Researcher: A tryptophan at the head of a short aromatic run stands out in the binding site of our target, a Cro/C1-type HTH DNA-binding domain protein.

The target sequence is: MAKKELITGNDLSLMMERLGIGINGLAWYWGIDRNTIGNYKRLGKKPLPKQKQFKILIRDLESNVEQVKAEFEETKQQ

The starting design, a 90-residue minibinder, is: SRRERRILREFLDLADFLIKRMRRQIRRVLRLYPDPPSPGRRAELISRIRPRFEANLEFAPQLVLEEAEEEEEEEEEEEEEEEEKKKKKQ

Predicted structure:
Amino acid sequence: MAKKELITGNDLSLMMERLGIGINGLAWYWGIDRNTIGNYKRLGKKPLPKQKQFKILIRDLESNVEQVKAEFEETKQQ
Amino acid sequence: SRRERRILREFLDLADFLIKRMRRQIRRVLRLYPDPPSPGRRAELISRIRPRFEANLEFAPQLVLEEAEEEEEEEEEEEEEEEEKKKKKQ
Repeated sequence: MAKKELITGNDLSLMMERLGIGINGLAWYWGIDRNTIGNYKRLGKKPLPKQKQFKILIRDLESNVEQVKAEFEETKQQ
Repeated sequence: SRRERRILREFLDLADFLIKRMRRQIRRVLRLYPDPPSPGRRAELISRIRPRFEANLEFAPQLVLEEAEEEEEEEEEEEEEEEEKKKKKQ
């Protein structure tokens, strides 16, 4: 019973809460403007564009979240 | 074939995306230092990023192939439904 699962704006918001990463840290790590991330979250139940890219980006972030947060905190000391 | 060209193109697009992202990540880490890092420090910074890039690059072809297989299954189901409808009209 395989179904194609699409990542939605709500999935993005839930991931950010689960990982404890804010919009500024996410924008920094992904290289995506913070306003664009906000627009993605407002999609709600609608899917994100570039599904394959975001499946990779989310998997990567989940695997490295603590290191990513530490790296982001280092940027604030500049 | 058409299928093979599509799969290759999608993989190359993801690989290009990953390469460009790795370059951006290196540049952003370099901003942690006021001057360009030494060659040894540069290698250290890359060592933080390289495993992420390699893991993502290994995952990309799996993702492309899985979605191509799912699309083929969907097309087969649609063709079967259309054939069943035609038989019912007779």

How do they meet?

Modeller: All the structures and binding effects here come from computation rather than measurement. The binder uses two helices. On the first, L14 and F17 cover the target's I56 and L57, R21 pairs with its D60, and R28 lies against that tryptophan, W28. On the second, N56, F59 and L63 gather around target I56, while R52 reaches target E71. Binder E10 and E67 form salt bridges with target K52.

Researcher: The first step mutates the binder from A to K at position 15 and L to A at position 32. What happens?

Modeller: It ranks worse, so the starting design stays. Position 15 has no stable target contact either way, and A32 still touches target T75, as leucine did. Contacts even appear elsewhere, including a hydrogen bond from binder R52 to target Y29, so the contacts don't explain the drop.

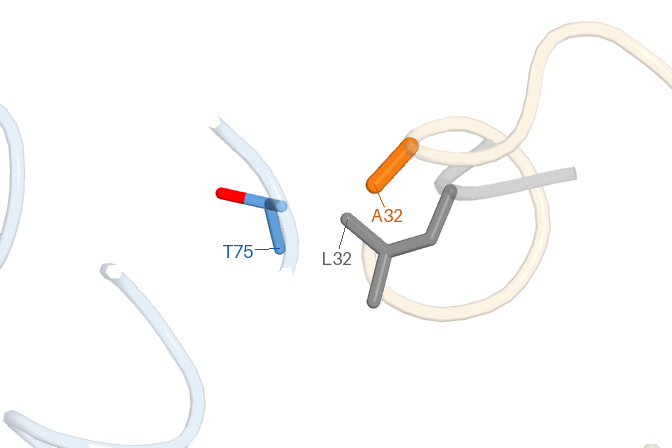
L to A at position 32 near target T75, with the old binder laid onto the new pose, the old side chain gray, the new one orange and target residues blue. Only one of the repeated predictions is pictured each time, with dashes for its possible hydrogen bonds; the description keeps to bonds found in a majority of the models.

Researcher: What about L to E at position 32 with R to Y at position 52?

Modeller: That ranks far worse and is dropped. The variant cannot be placed reliably on the target. In the starting design, R52 rests on target N64, hydrogen bonds to Q67 and forms a salt bridge with E71. Tyrosine lacks the charge for that bridge, though this step alone cannot separate the mutations.

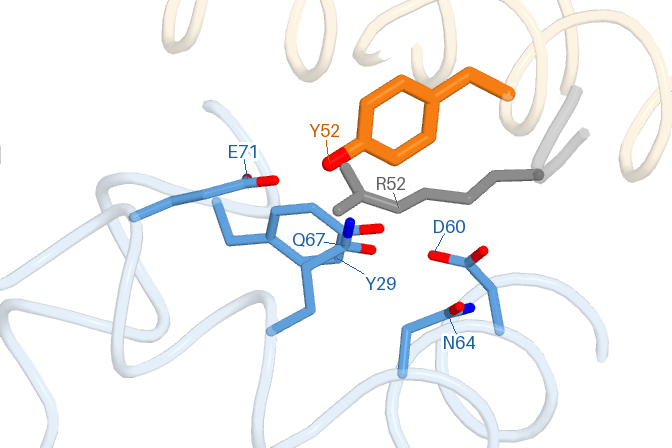
R to Y at position 52, laid onto the earlier design's pose, near target N64, Q67 and E71.

Researcher: And L to E at position 32 alone?

Modeller: It ranks better and becomes the best design so far. At the end of the first helix, leucine's contact with target T75 gives way to a hydrogen bond with target W28, whose ring NH can donate to a carboxylate. Binder R48 also gains a salt bridge with target E71. This points to the tyrosine as the problem in the previous step.

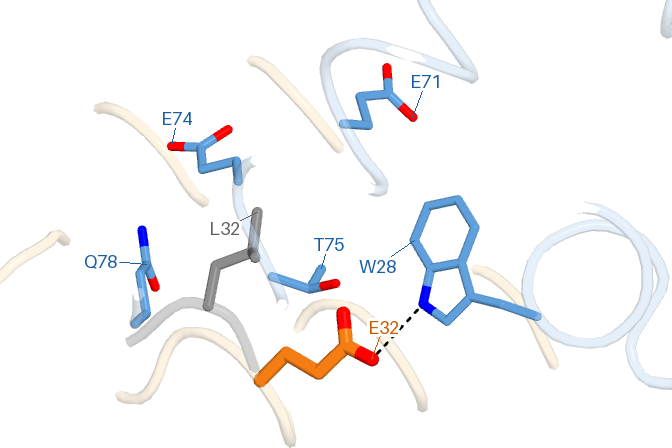
L to E at position 32, with target W28 and T75.

Researcher: Keeping E32, what does K to A at position 86 do?

Modeller: It is predicted to be neutral and isn't kept. Neither residue, far along the second helix, holds a contact with the target.

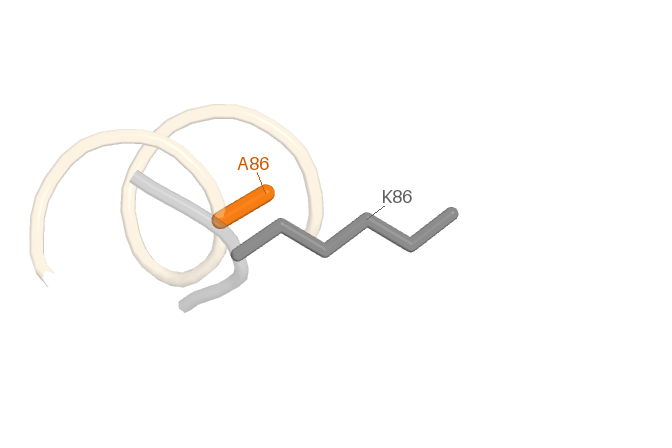
K to A at position 86, with the old binder laid onto the new pose and no target residue nearby.

Researcher: How about R to W at position 21, R to K at position 50, E to R at position 66 and E to D at position 71?

Modeller: Together they are predicted to be beneficial, and all four carry forward. R21 touched target L57 and paired with D60. W21 gives up the salt bridge, but spreads its broad ring across target Y29, W30, L57 and D60 and hydrogen bonds to the backbone of Y29. Binder position 71, previously unengaged, now forms a salt bridge with target K4, while positions 50 and 66 stay out of the interface. W21 and D71 are both plausible contributors, but neither is isolated.

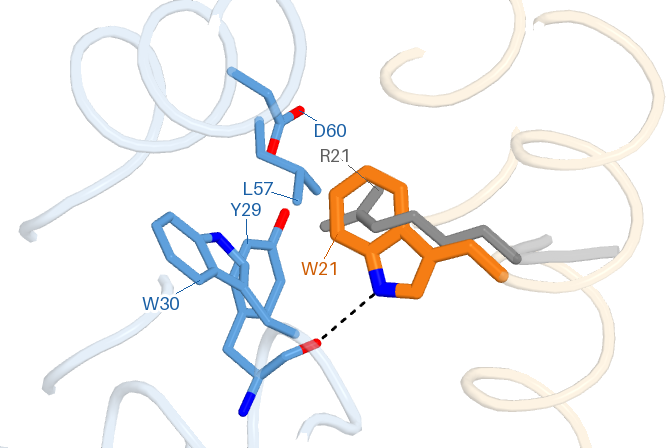
R to W at position 21, with target Y29, W30, L57 and D60.

Researcher: What comes of F to I at position 17, L to Y at position 18, E to A at position 67 and E to V at position 73?

Modeller: The set ranks far lower and is discarded, with no dependable model of the complex. F17 lay against target Q53 and L57, and L18 grazed I56. Binder E67 paired with target K52 and K55, and binder E73 with target K3. Losing the ring or the acids could be responsible, as could crowding by the tyrosine.

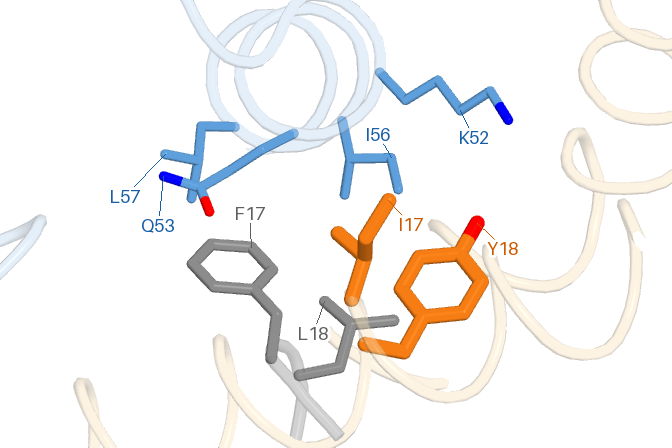
F to I at position 17 and L to Y at position 18, with target K52, Q53, I56 and L57.

Researcher: And L to W at position 14, E to I at position 32, R to E at position 41 and F to Q at position 59?

Modeller: These are expected to hurt greatly and aren't kept. No trustworthy pose emerges, so only the old contacts offer clues. L14 and F59 both covered target I56, where tryptophan may be too large and glutamine too polar. Isoleucine cannot keep the hydrogen bond to target W28, and E41 puts an acid where arginine paired with target E74.

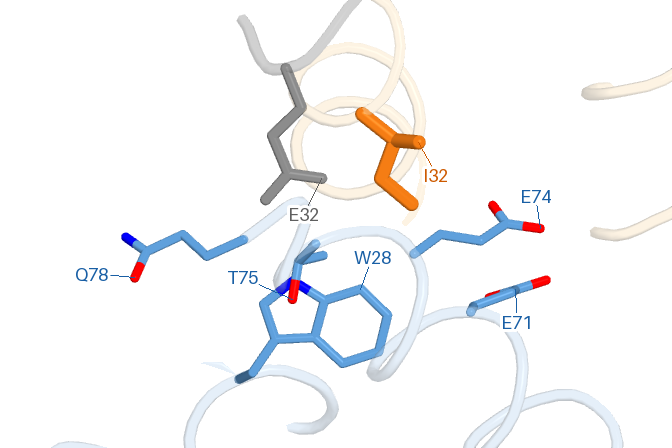
E to I at position 32, with target W28, E74 and T75.

Researcher: Take E to A at position 10, Q to L at position 25, E to D at position 32 and A to V at position 60. How do they fare?

Modeller: They rank lower, leaving the best design so far unchanged. A10 loses the salt bridge to target K52. D32 still touches target T75 but loses the hydrogen bond to W28, perhaps because aspartate is shorter. L25 sits more fully against target Y29 than glutamine did, and V60, like alanine, only brushes target I56. The lost polar contacts may outweigh the added packing.

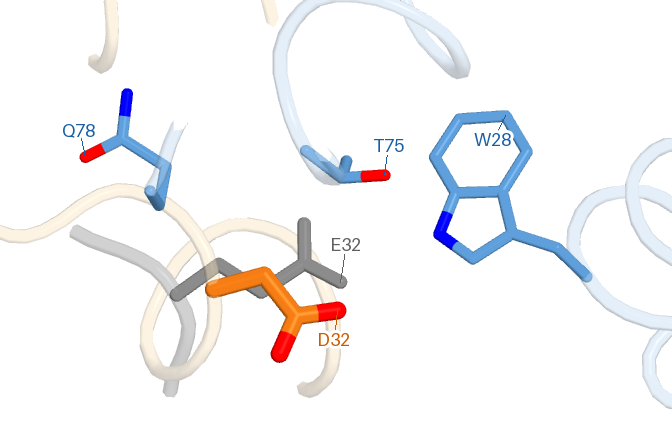
E to D at position 32, with target W28, T75 and Q78.

Researcher: What does F to S at position 59 do?

Modeller: It is predicted to be harmful, so F59 stays. The ring covered target I56 and R59, whereas serine only hydrogen bonds to R59. Since this mutation stands alone, it suggests that nonpolar coverage is worth more here than a small polar contact.

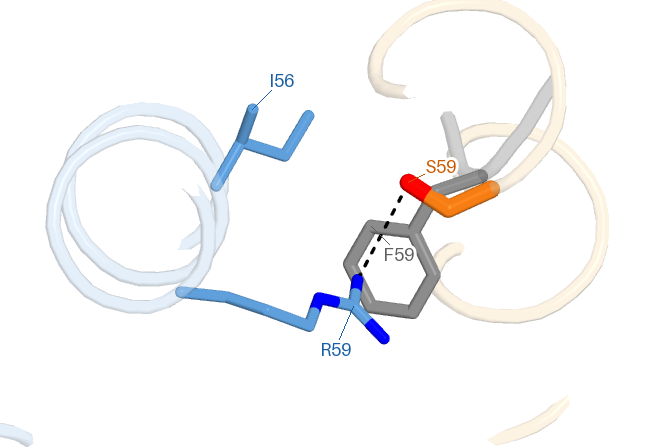
F to S at position 59, with target I56 and R59.

Researcher: And K to R at position 20 with P to A at position 61?

Modeller: The pair ranks about the same and isn't adopted. Neither position engages the target before or after. Binder F59 picks up a contact with target K55 while binder E67 loses its salt bridge to it, with no evident net effect.

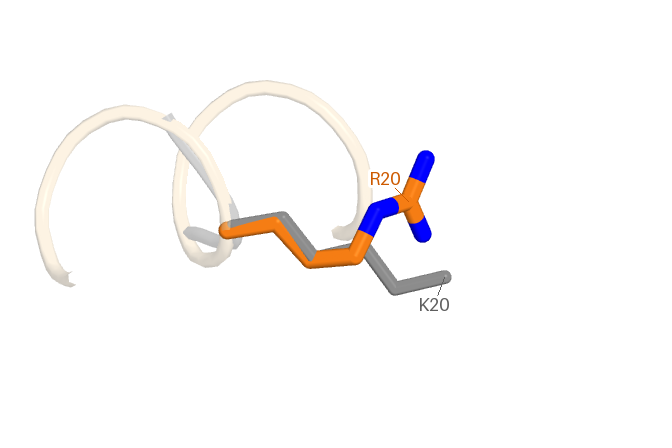
K to R at position 20, with no target residue close enough to draw.

Researcher: What about R to Q at position 24, R to I at position 28, R to H at position 52 and A to L at position 60?

Modeller: That combination is predicted to be strongly deleterious and is dropped. R24 and R28 hydrogen bonded to the target backbone at W30 and W28, whereas Q24 merely touches target G31, and I28 target W28. H52 finds hydrogen bonds to target Y29 and D60 but abandons N64, Q67 and E71. L60 makes fuller contact with target I56. The replacements probably miss arginine's reach and charge, though the blame can't be divided among them.

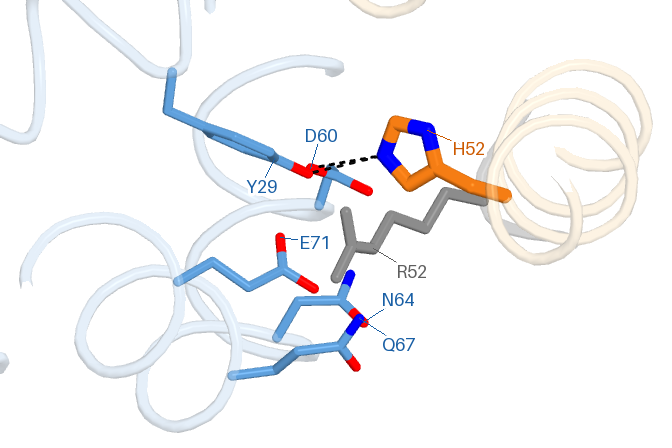
R to H at position 52, with target Y29, D60, N64, Q67 and E71.

Researcher: How does F to L at position 17 fare alongside R to H at position 52?

Modeller: It ranks far worse, so neither is kept, and the binder's placement is uncertain. Leucine offers less surface than the ring that met target Q53 and L57. Histidine, shorter than arginine and mostly uncharged, is a poor partner for target E71. Either loss could matter.

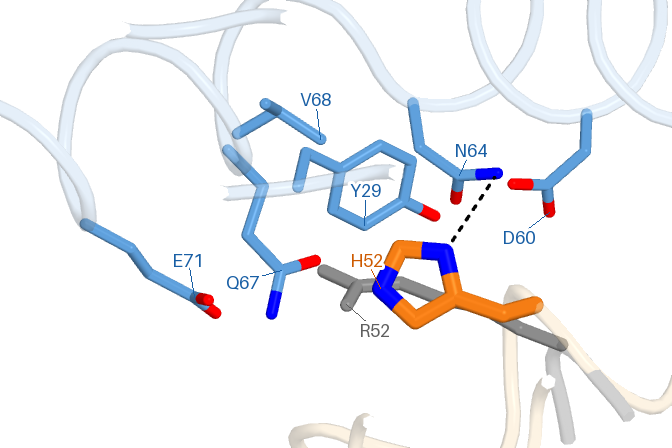
R to H at position 52, with target N64, Q67, V68 and E71.

Researcher: And L to R at position 8 with P to S at position 51?

Modeller: This pair ranks higher, giving a new best design so far. Neither position has a lasting target contact before or after, so the contacts don't account for it. Removing a proline may steady the second helix just before binder R52, and arginine may suit an exposed spot on the first helix, but both ideas are conjecture.

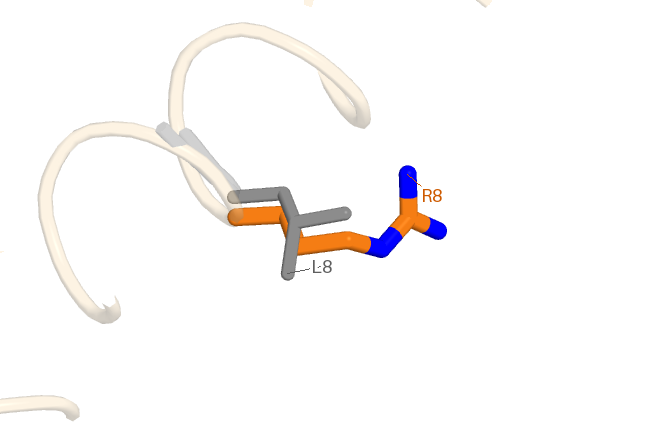
L to R at position 8, with no target residue close enough to draw.

Researcher: What follows from R to Y at position 41, R to Y at position 52, L to F at position 63 and E to Y at position 67?

Modeller: They are predicted to be very harmful and are set aside. There is no reliable bound arrangement to inspect. The tyrosines remove charges that paired with target E74, E71, K52 and K55, and phenylalanine may fit poorly where L63 nestled against target K52, K55 and I56.

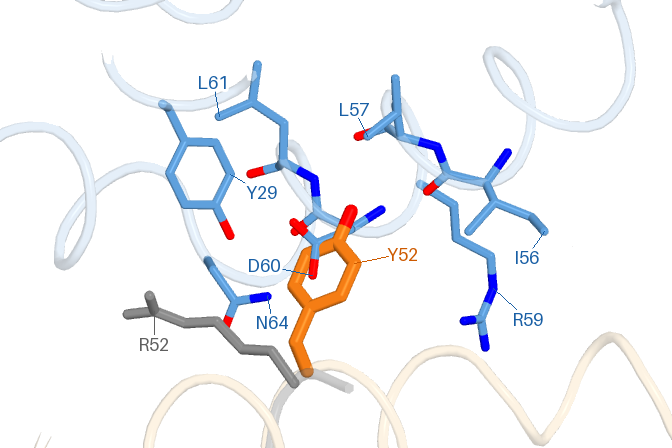
R to Y at position 52, laid onto the earlier design's pose, near target Y29, D60 and N64.

Researcher: What about E to A at position 80?

Modeller: It is predicted to be harmless, but brings no gain and isn't kept. This spot on the second helix has no persistent target contact with either side chain.

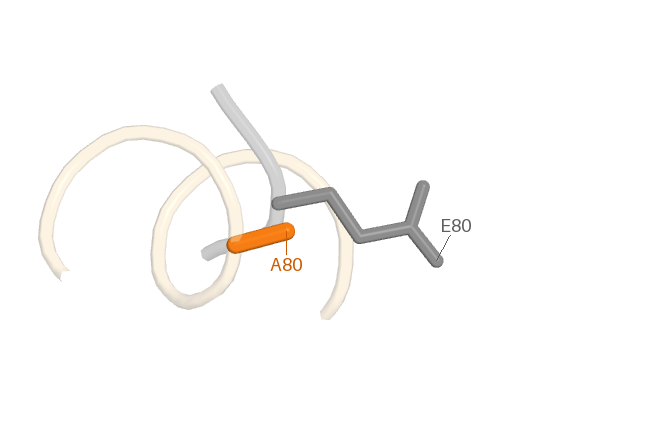
E to A at position 80, with no target residue nearby.

Researcher: And V to I at position 29?

Modeller: The ranking is essentially unchanged, so valine stays. Although next to binder R28, neither residue holds onto the target, so the extra carbon apparently adds little.

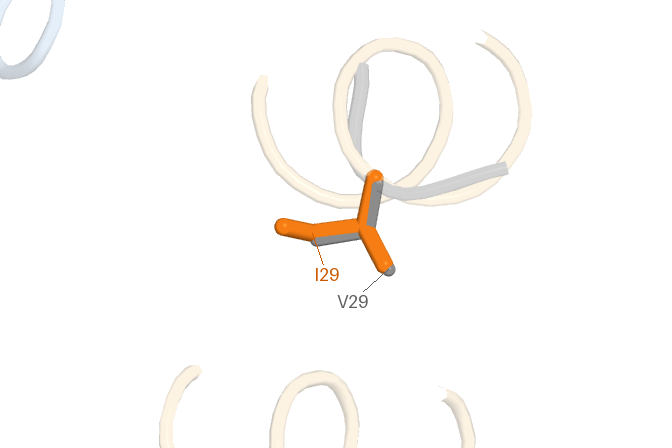
V to I at position 29, with no target residue nearby.

Researcher: How about L to F at position 14, E to M at position 32, R to V at position 48 and E to P at position 77?

Modeller: The variant ranks much lower and is rejected, without a credible pose. It removes the side chains that hydrogen bonded to target W28 and, from position 48, paired with target E71. It also enlarges a residue beside target I56 and puts a helix-breaking proline where glutamate touched target M1. Any of these could contribute.

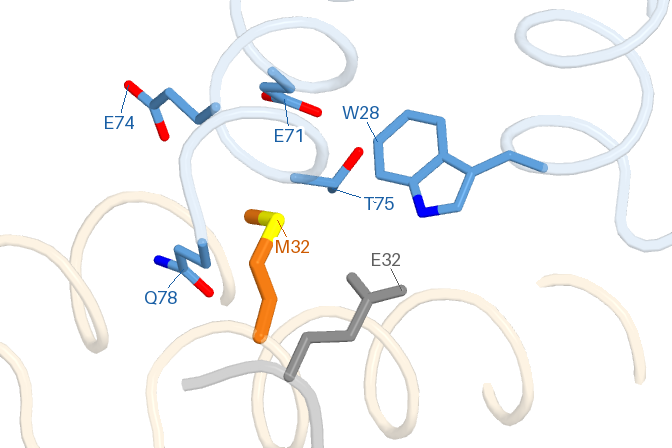
E to M at position 32, with target W28, E71 and T75.

Researcher: And L to V at position 14, R to W at position 28, Y to L at position 33 and E to Y at position 74?

Modeller: They are expected to hurt and aren't carried forward. V14 keeps target K52 but no longer reaches Q53 or I56. The new tryptophan meets target W28 and T75 without arginine's backbone hydrogen bond, and binder E32 loses hold of those same residues. In the binder's loop, Y33 hydrogen bonded to target E74 and touched Q78, whereas L33 only meets target T75. Binder Y74 leans more fully on target K3, apparently too little to compensate.

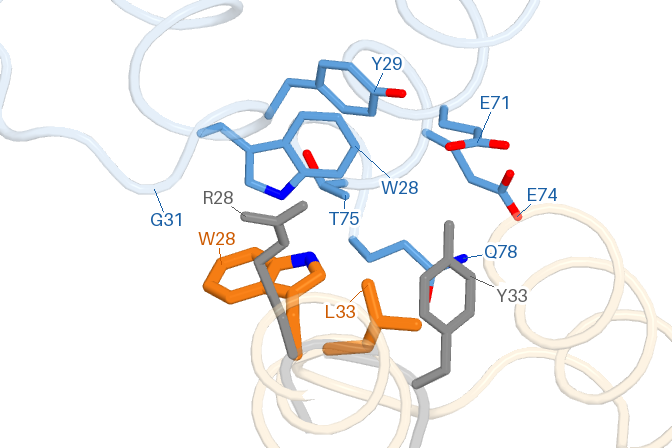
R to W at position 28 and Y to L at position 33, with target W28, E74, T75 and Q78.

Researcher: Which design is best overall?

Modeller: The one carrying R8, W21, E32, K50, S51, R66 and D71. It ranks far better than the start, and its interface is predicted with confidence.

Its sequence is: SRRERRIRREFLDLADFLIKWMRRQIRRVLREYPDPPSPGRRAELISRIKSRFEANLEFAPQLVLREAEEDEEEEEEEEEEEEEKKKKKQ

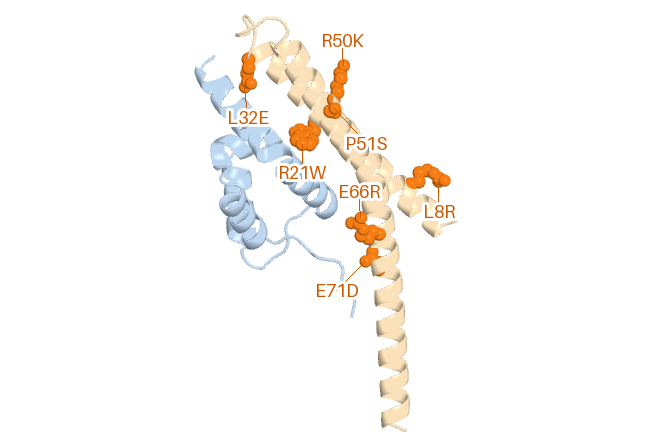
The whole final complex, with the target pale blue, the binder pale orange and side chains that differ from the start as orange spheres.

Researcher: So what does this target want from a binder?

Modeller: The predictions favor a nonpolar center, with binder L14, F17, F59 and L63 covering the patch around target I56 and L57. At the target's aromatic run, W28 to W30, they favor side chains that both reach and hydrogen bond: tryptophan at 21, arginine at 28 and glutamate at 32. Around these, they favor complementary charges, with binder E10, E67 and D71 facing target lysines, and binder R41, R48 and R52 facing target E74 and E71.

The cleanest evidence supports binder E32, F59 and R52, while the rest comes from grouped mutations and modelled contacts. The predictions argue against replacing R52 with tyrosine or histidine, putting a small polar residue at 59 and, more tentatively, resizing L14 or F17 or trading salt bridges and hydrogen bonds for bulk alone.